Researcher: The binder covers a β-strand edge and the adjoining helical surface of a bacterial ferrous iron transporter FeoA-like domain-containing protein.

The target sequence is: MLTLADLRIGEHGEITGFTDEILSLKLLEMGCLPGTEVILTHHAPFGDPIALKVSGYTLTMRREEAATIQIKRK

The starting design, an 80-residue minibinder, is: SPEELLRAVRAIARGFVAWMKEYIKTVEDEKERKRAQRALKDFKRRVEEARSAREIIRAVKEFERRTNIKIFFGPADELQ

The predicted pose of the binder on its target:
């Protein structure tokens, strides 16, 4: 299963679903819908947190939350 | 307990502050960069001064309002 936590810097993904129902409610509110393109742009030296470009803004999160977001590579 | 929750949320927020300081240096537009640096300074202060997890969440919301950067706290965001 490929997740946002698996992207490398510069890679593009498309959100396909979520594995955590509770977290997904807030993620959907923030514009992280199935079909949304995301780009991993930065992470801290130890890999946490990460920064994603989503719909014109930067979204930052920890890798453990990113692992709940299913994607496919584009 | 409230004290344990505050300690945990503050630790998470501190991690974002540390990372954000380096991320903001990469913002090319000088006005955006300086605006974000000021917002981060205020955010860091409010994180350290907070007496509850709710105060830290409010500080996150204010940072998001002043910048084009959003922070997903995971479990803490679920309590809103």
């Amino acid at each position: 299963m490929l997740t946002l936590a698996d992207l490398r810097i510069g890679e593009h993904g498309e959100i396909t679903g979520f594995t955590d129902e509770i977290l997904s409610l807030k993620l959907l509110e923030m514009g992280c819908l199935p079909g949304t393109e995301v780009i991993l742009t930065h992470h801290a030296p130890f890999g946490d947190p990460i920064a994603l470009k989503v719909s014109g803004y930067t979204l930052t999160m920890r890798r453990e939350e990113a692992a709940t977001i299913q994607i496919k590579r584009k | 307990s409230p004290e344990e929750l505050l300690r945990a949320v503050r630790a998470i927020a501190r991690g974002f502050v540390a990372w954000m300081k380096e991320y903001i240096k990469t913002v090319e537009d000088e006005k955006e960069r300086k605006r974000a640096q000021r917002a981060l300074k205020d955010f860091k202060r409010r994180v350290e001064e907070a007496r509850s997890a709710r105060e830290i969440i409010r500080a996150v919301k204010e940072f998001e309002r002043r910048t084009n950067i959003k922070i997903f706290f995971g479990p803490a965001d679920e309590l809103q």

How do they fit together?

Modeller: Structures and outcomes here are computed rather than measured, so read every effect on binding as a prediction. The binder's first helix lies across target P49, A51 and T60, while binder residues 68 to 72 pair with the backbone of target T58 and T60.

Researcher: Is the I69M substitution predicted to improve or spoil binding?

Modeller: It is predicted to spoil it. Binder I69 sits in the pairing strand against target T58, and with methionine there is no reliable bound arrangement. Isoleucine's β-branched shape favors strands, so it may support the pairing better than flexible methionine.

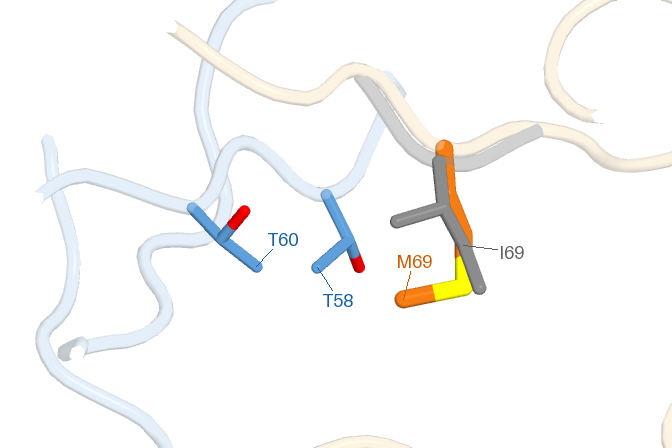
I69M beside target T58 and T60, with the old side chain gray, the new one orange and target residues blue. Throughout, dashed lines are the polar contacts of just the one model drawn; a bond that most other predictions lack is treated as absent in the text.

Researcher: Does K70H strengthen the binder's modelled hold?

Modeller: No, predicted binding gets weaker. Binder K70, also in the strand, rests on target M30 and Y57 and hydrogen-bonds through its backbone to T58 and T60. The histidine design cannot be placed confidently, perhaps because a rigid ring fits poorly there.

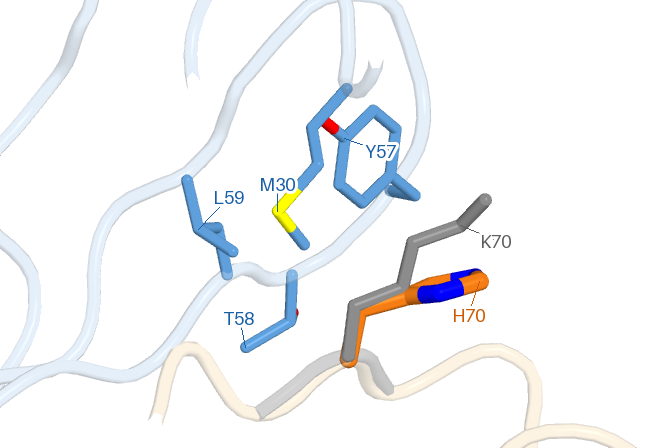
K70H with target M30, Y57, T58 and L59.

Researcher: Is I12L/M20F likely to hurt the interaction?

Modeller: Yes, it is expected to hurt. In the binder's first helix, I12 leans on target R62 and M20 grazes target T60. No dependable complex emerges after the substitutions. Altered shapes might disturb the seating of the helix, but neither change can be blamed individually.

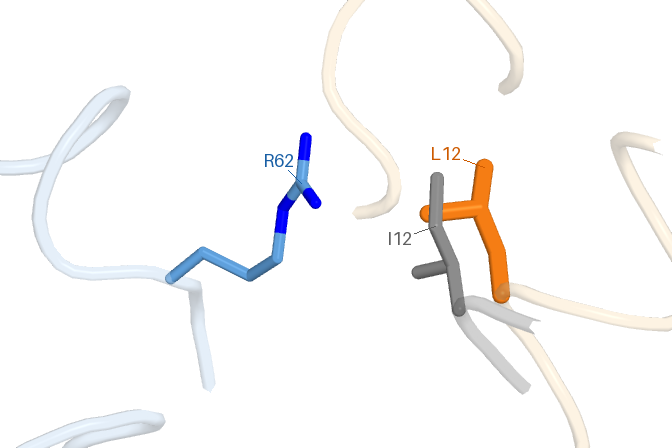
I12L beside target R62.

Researcher: Would I12R/N68G make the binder better?

Modeller: Probably not; it looks worse in the predictions, with its placement uncertain. Arginine would bring positive charge near target R62. Glycine removes the side chain of binder loop residue N68, which contacts target G56, Y57 and T58, and may loosen the strand's entrance. Either could be responsible.

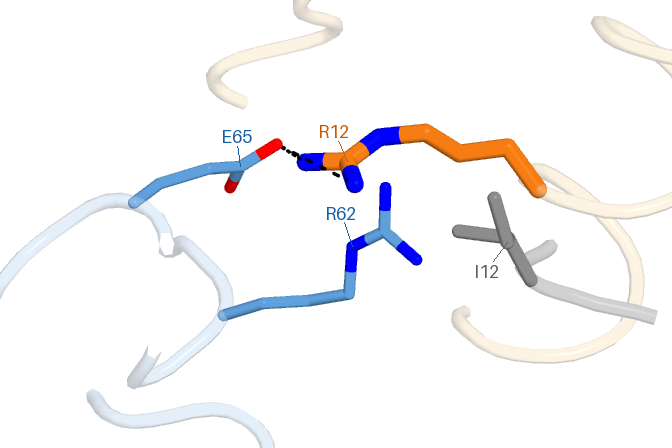
I12R with target R62 and E65.

Researcher: Which direction does predicted affinity move with W19F?

Modeller: Upward, by a large computed margin. In the first helix, binder W19 touches target H42, A44, P49, A51 and T60. Phenylalanine gives up H42, keeps the rest and adds H43 and I50. Binder M20 also settles against target T60, and binder T26 hydrogen-bonds to target H42. The smaller ring probably lets the helix seat more closely. This becomes the best design so far, and W19F is carried forward.

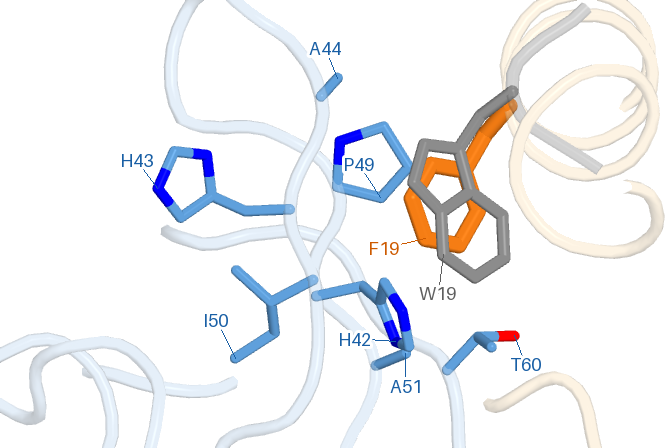
W19F among target H42, H43, A44, P49, I50, A51 and T60.

Researcher: Would F73R be considered affinity-maturing in the predictions?

Modeller: No, it sharply erodes predicted affinity. Binder loop residue F73 has no lasting target contact, and arginine only brushes target K26. Although binder E78 gains a salt bridge to K26, binder I12 loses target R62 and binder F16 loses target P49 and M61. That suggests an indirect disturbance of the helix.

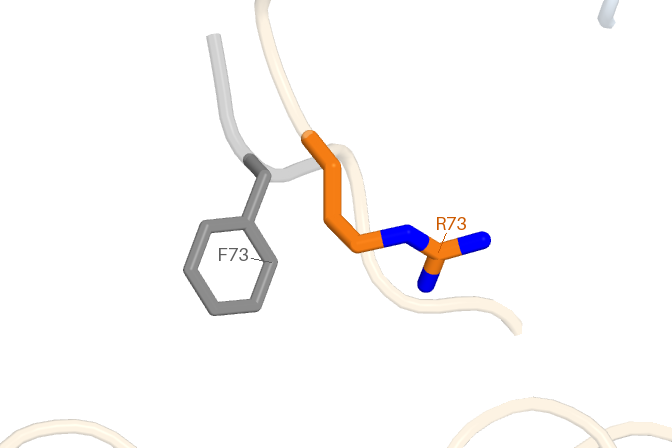
F73R, with no target residue near enough to draw.

Researcher: Is I71H/F72Y expected to improve or spoil binding?

Modeller: It is expected to spoil it badly, leaving no convincing pose. Binder strand residue I71 hardly meets the target, but F72, just past the strand, nestles among target L23, K26, L27, M30, M61 and E65. Burying a hydroxyl in that largely nonpolar pocket could be costly, though the histidine may contribute too.

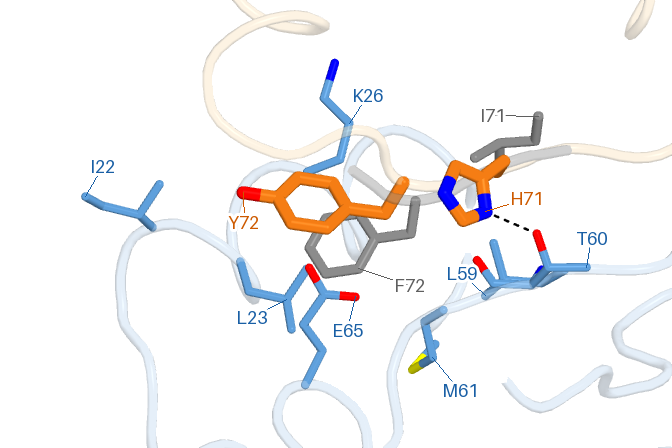
I71H/F72Y with target residues including L23, K26, T60 and M61.

Researcher: Does F72N/G74F strengthen the modelled hold?

Modeller: No, predicted binding gets much weaker, and the binder's position is unresolved. Small, polar asparagine would leave the same pocket underfilled, while phenylalanine adds bulk where binder loop residue G74 skims target L23 and E65. Their effects cannot be separated.

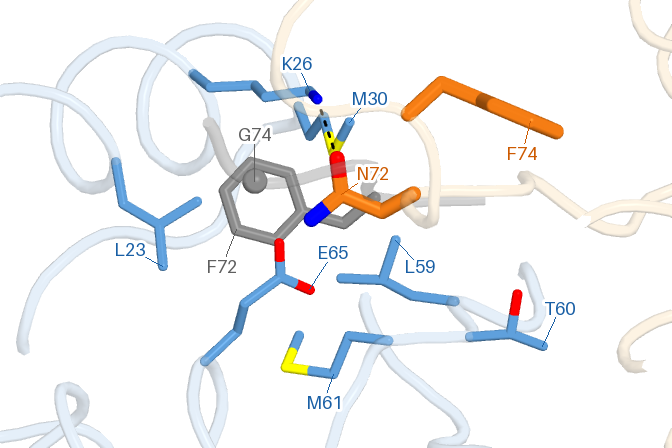
F72N/G74F with target residues including L23, M30, M61 and E65.

Researcher: Is P75Y likely to hurt the interaction?

Modeller: No, the predicted interaction stays about the same. Binder loop residue P75 lightly touches target L23, R62 and E65. Tyrosine hydrogen-bonds to target D20 and lies against I22 and L23, while binder D77 gains a salt bridge to target K26. The added contacts bring no clear benefit, so proline stays for this round.

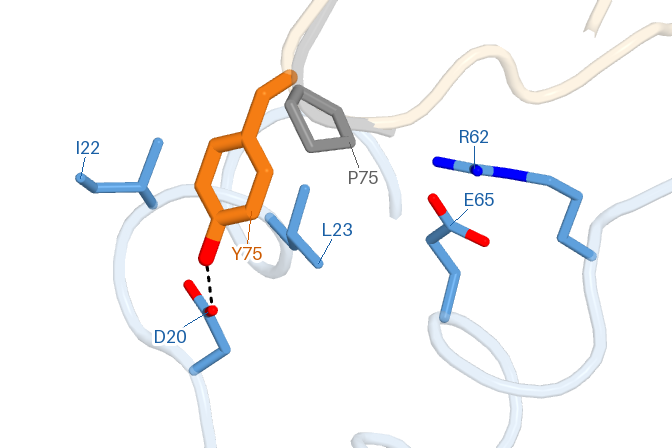
P75Y with target D20, I22, L23, R62 and E65.

Researcher: Would F19I/G74M make the binder better?

Modeller: Probably not; predicted binding looks unchanged. Isoleucine keeps the contacts of binder F19 and adds target H42, and methionine reaches target L23 and K26. However, binder Y23 loses its contact with target A51 and its hydrogen bond to T58. Gains and losses may cancel, and neither substitution is kept.

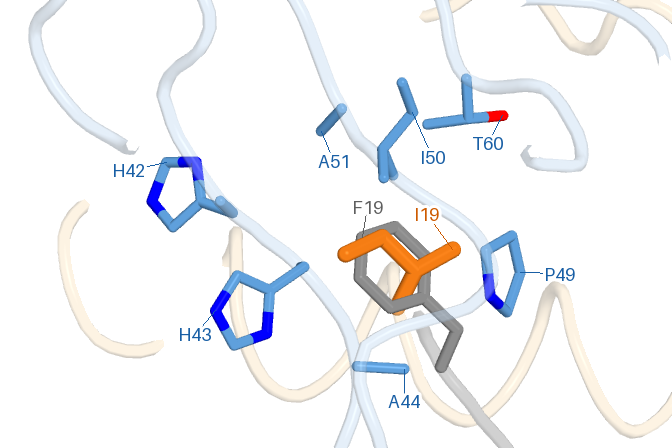
F19I among target H42, H43, A44, P49, I50, A51 and T60.

Researcher: Which way does computed affinity move with G74W?

Modeller: Downward, in the predictions. Tryptophan lies against target I22 and L23, where glycine makes little contact, but binder T26 loses its hydrogen bond to target H42. Accommodating so large a ring may strain the loop or shift the binder.

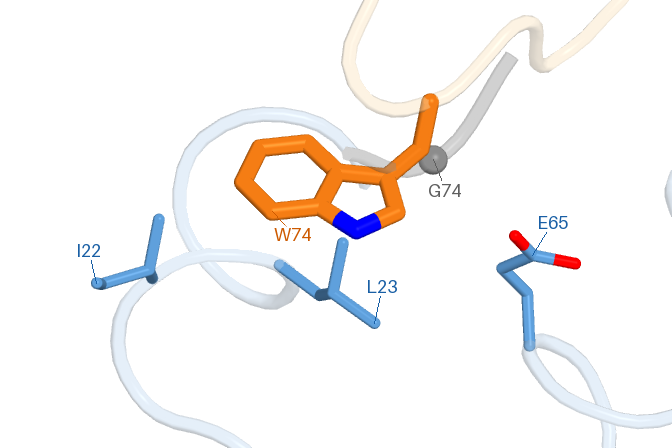
G74W with target I22, L23 and E65.

Researcher: Would Y23S be predicted to mature affinity?

Modeller: No, predicted affinity erodes. Binder Y23 reaches from the first helix to target H42, A51 and T58, hydrogen-bonding to T58. Serine touches and hydrogen-bonds to H42 alone, and binder T26 loses its bond there. Serine seems too short to span this patch.

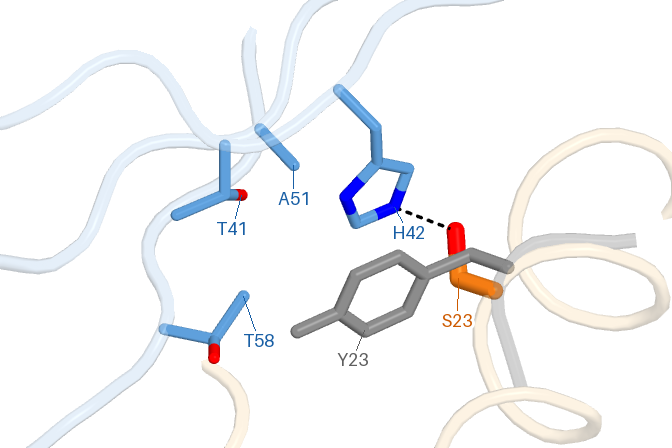
Y23S with target T41, H42, A51 and T58.

Researcher: Does I69V tend to improve or spoil modelled binding?

Modeller: It is predicted to spoil it. Both side chains rest on target T58, so the contacts do not explain the drop. Valine keeps the β-branch but is smaller; together with the methionine result, this suggests that both size and shape matter.

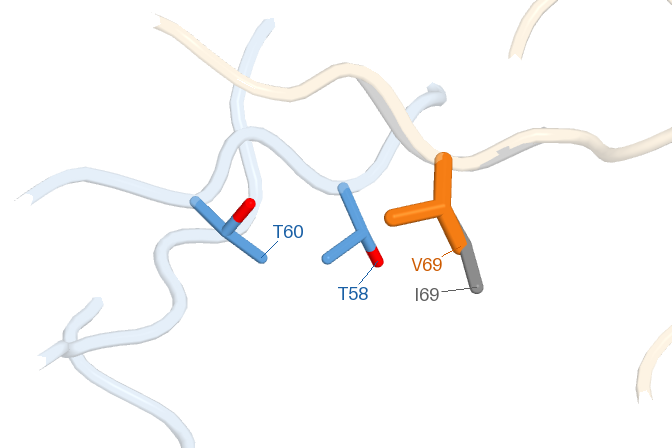
I69V beside target T58 and T60.

Researcher: Does F73M strengthen the predicted hold?

Modeller: Yes, computed binding strengthens greatly. Phenylalanine has no persistent contact and methionine merely grazes target R62, which cannot account for the gain. A flexible, uncharged side chain may suit the binder's own loop better than a ring or arginine. The best design so far now carries W19F/F73M.

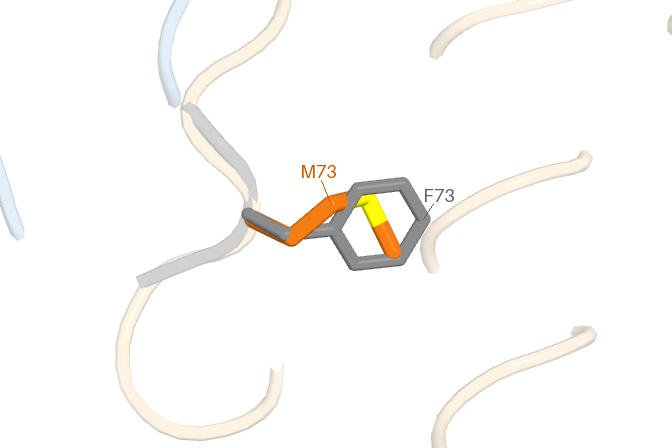
F73M, with no target residue near enough to draw.

Researcher: Is P75R/E78L likely to hurt the interaction?

Modeller: No, it is predicted to help. In the binder's loop, position 75 trades proline's contact with target L23 for a salt bridge to D20 and packing against I22. Leucine also meets target I22, whereas binder E78 has no steady partner by this stage. Charge pairing and nonpolar burial may both contribute, despite binder K61 now lying near the similarly charged target K26. Both substitutions join the best design so far.

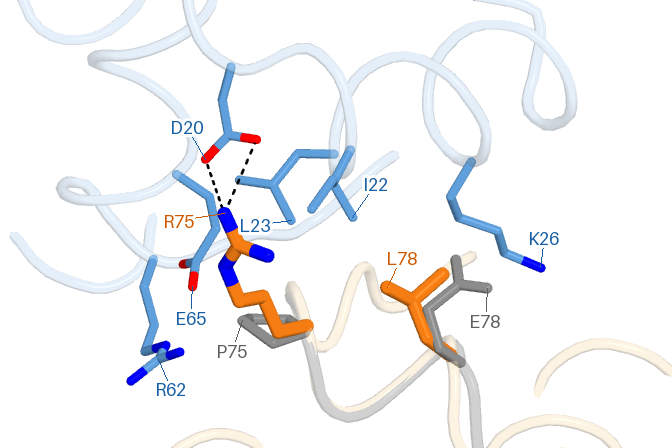
P75R/E78L with target residues including D20, I22, L23 and K26.

Researcher: Would K70R make the binder better?

Modeller: Probably not; the prediction is about level. Arginine exchanges target M30 for L59 while retaining Y57 and the backbone bonds to T58 and T60. It looks like an even trade, and lysine stays.

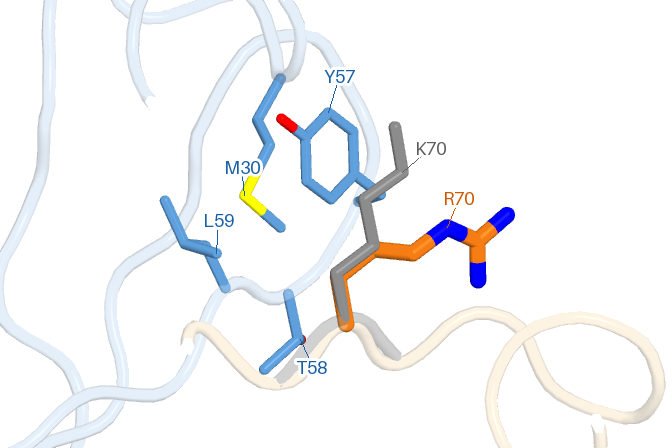
K70R with target M30, Y57, T58 and L59.

Researcher: Which direction does predicted affinity move with M20L/K70A?

Modeller: Nowhere much; computed affinity stays put, and neither is kept. Binder L20 meets target T60 more lightly than methionine does. Binder A70 swaps target M30 for L59 and preserves the Y57 contact and backbone bonds. The pairing therefore seems to matter more here than a long, charged side chain.

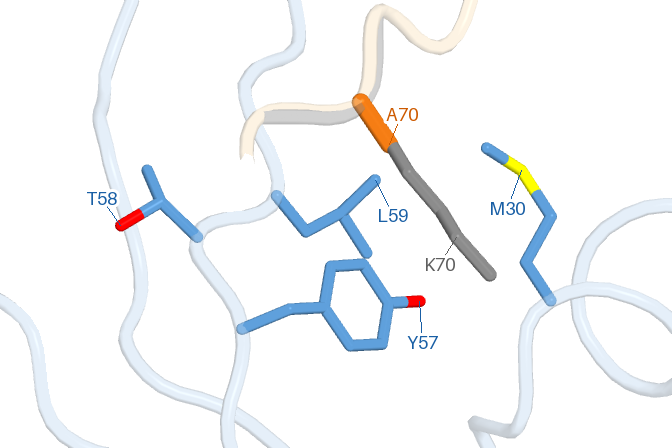
K70A with target M30, Y57, T58 and L59.

Researcher: Which design is best overall?

Modeller: The one carrying W19F/F73M/P75R/E78L, which has a confidently modelled interface and is predicted to bind far better than the start.

Its sequence is: SPEELLRAVRAIARGFVAFMKEYIKTVEDEKERKRAQRALKDFKRRVEEARSAREIIRAVKEFERRTNIKIFMGRADLLQ

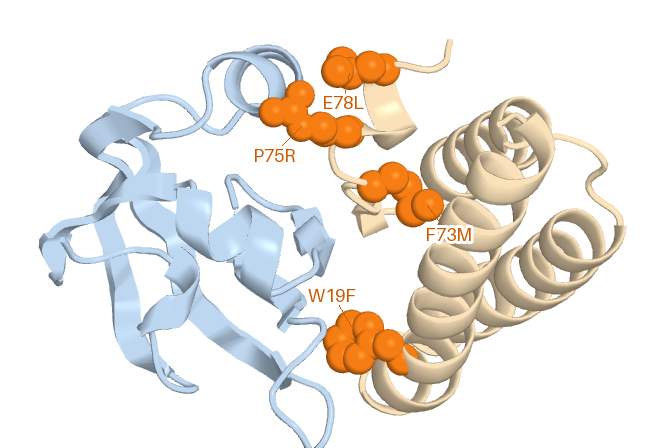
The whole final complex, with the target pale blue, the binder pale orange and side chains that differ from the start as orange spheres.

Researcher: What does this target want from a binder?

Modeller: The predictions favor a strand paired with target T58 and T60, with isoleucine at binder position 69 and F72 filling the neighboring nonpolar pocket. Position 70 accepts lysine, arginine or, alongside M20L, alanine. On the binder's first helix, they favor nonpolar I12 and F16, a hydrophobic side chain smaller than tryptophan at 19, and Y23 reaching target T58. In the binder's loop, they favor methionine at 73, and arginine at 75 together with leucine at 78, facing target D20 and I22.

They disfavor methionine or valine at binder position 69, histidine at 70, serine at 23, arginine at 73 and tryptophan at 74. Replacing binder I12, N68, I71 or F72 also looks risky, although that evidence comes only from paired substitutions.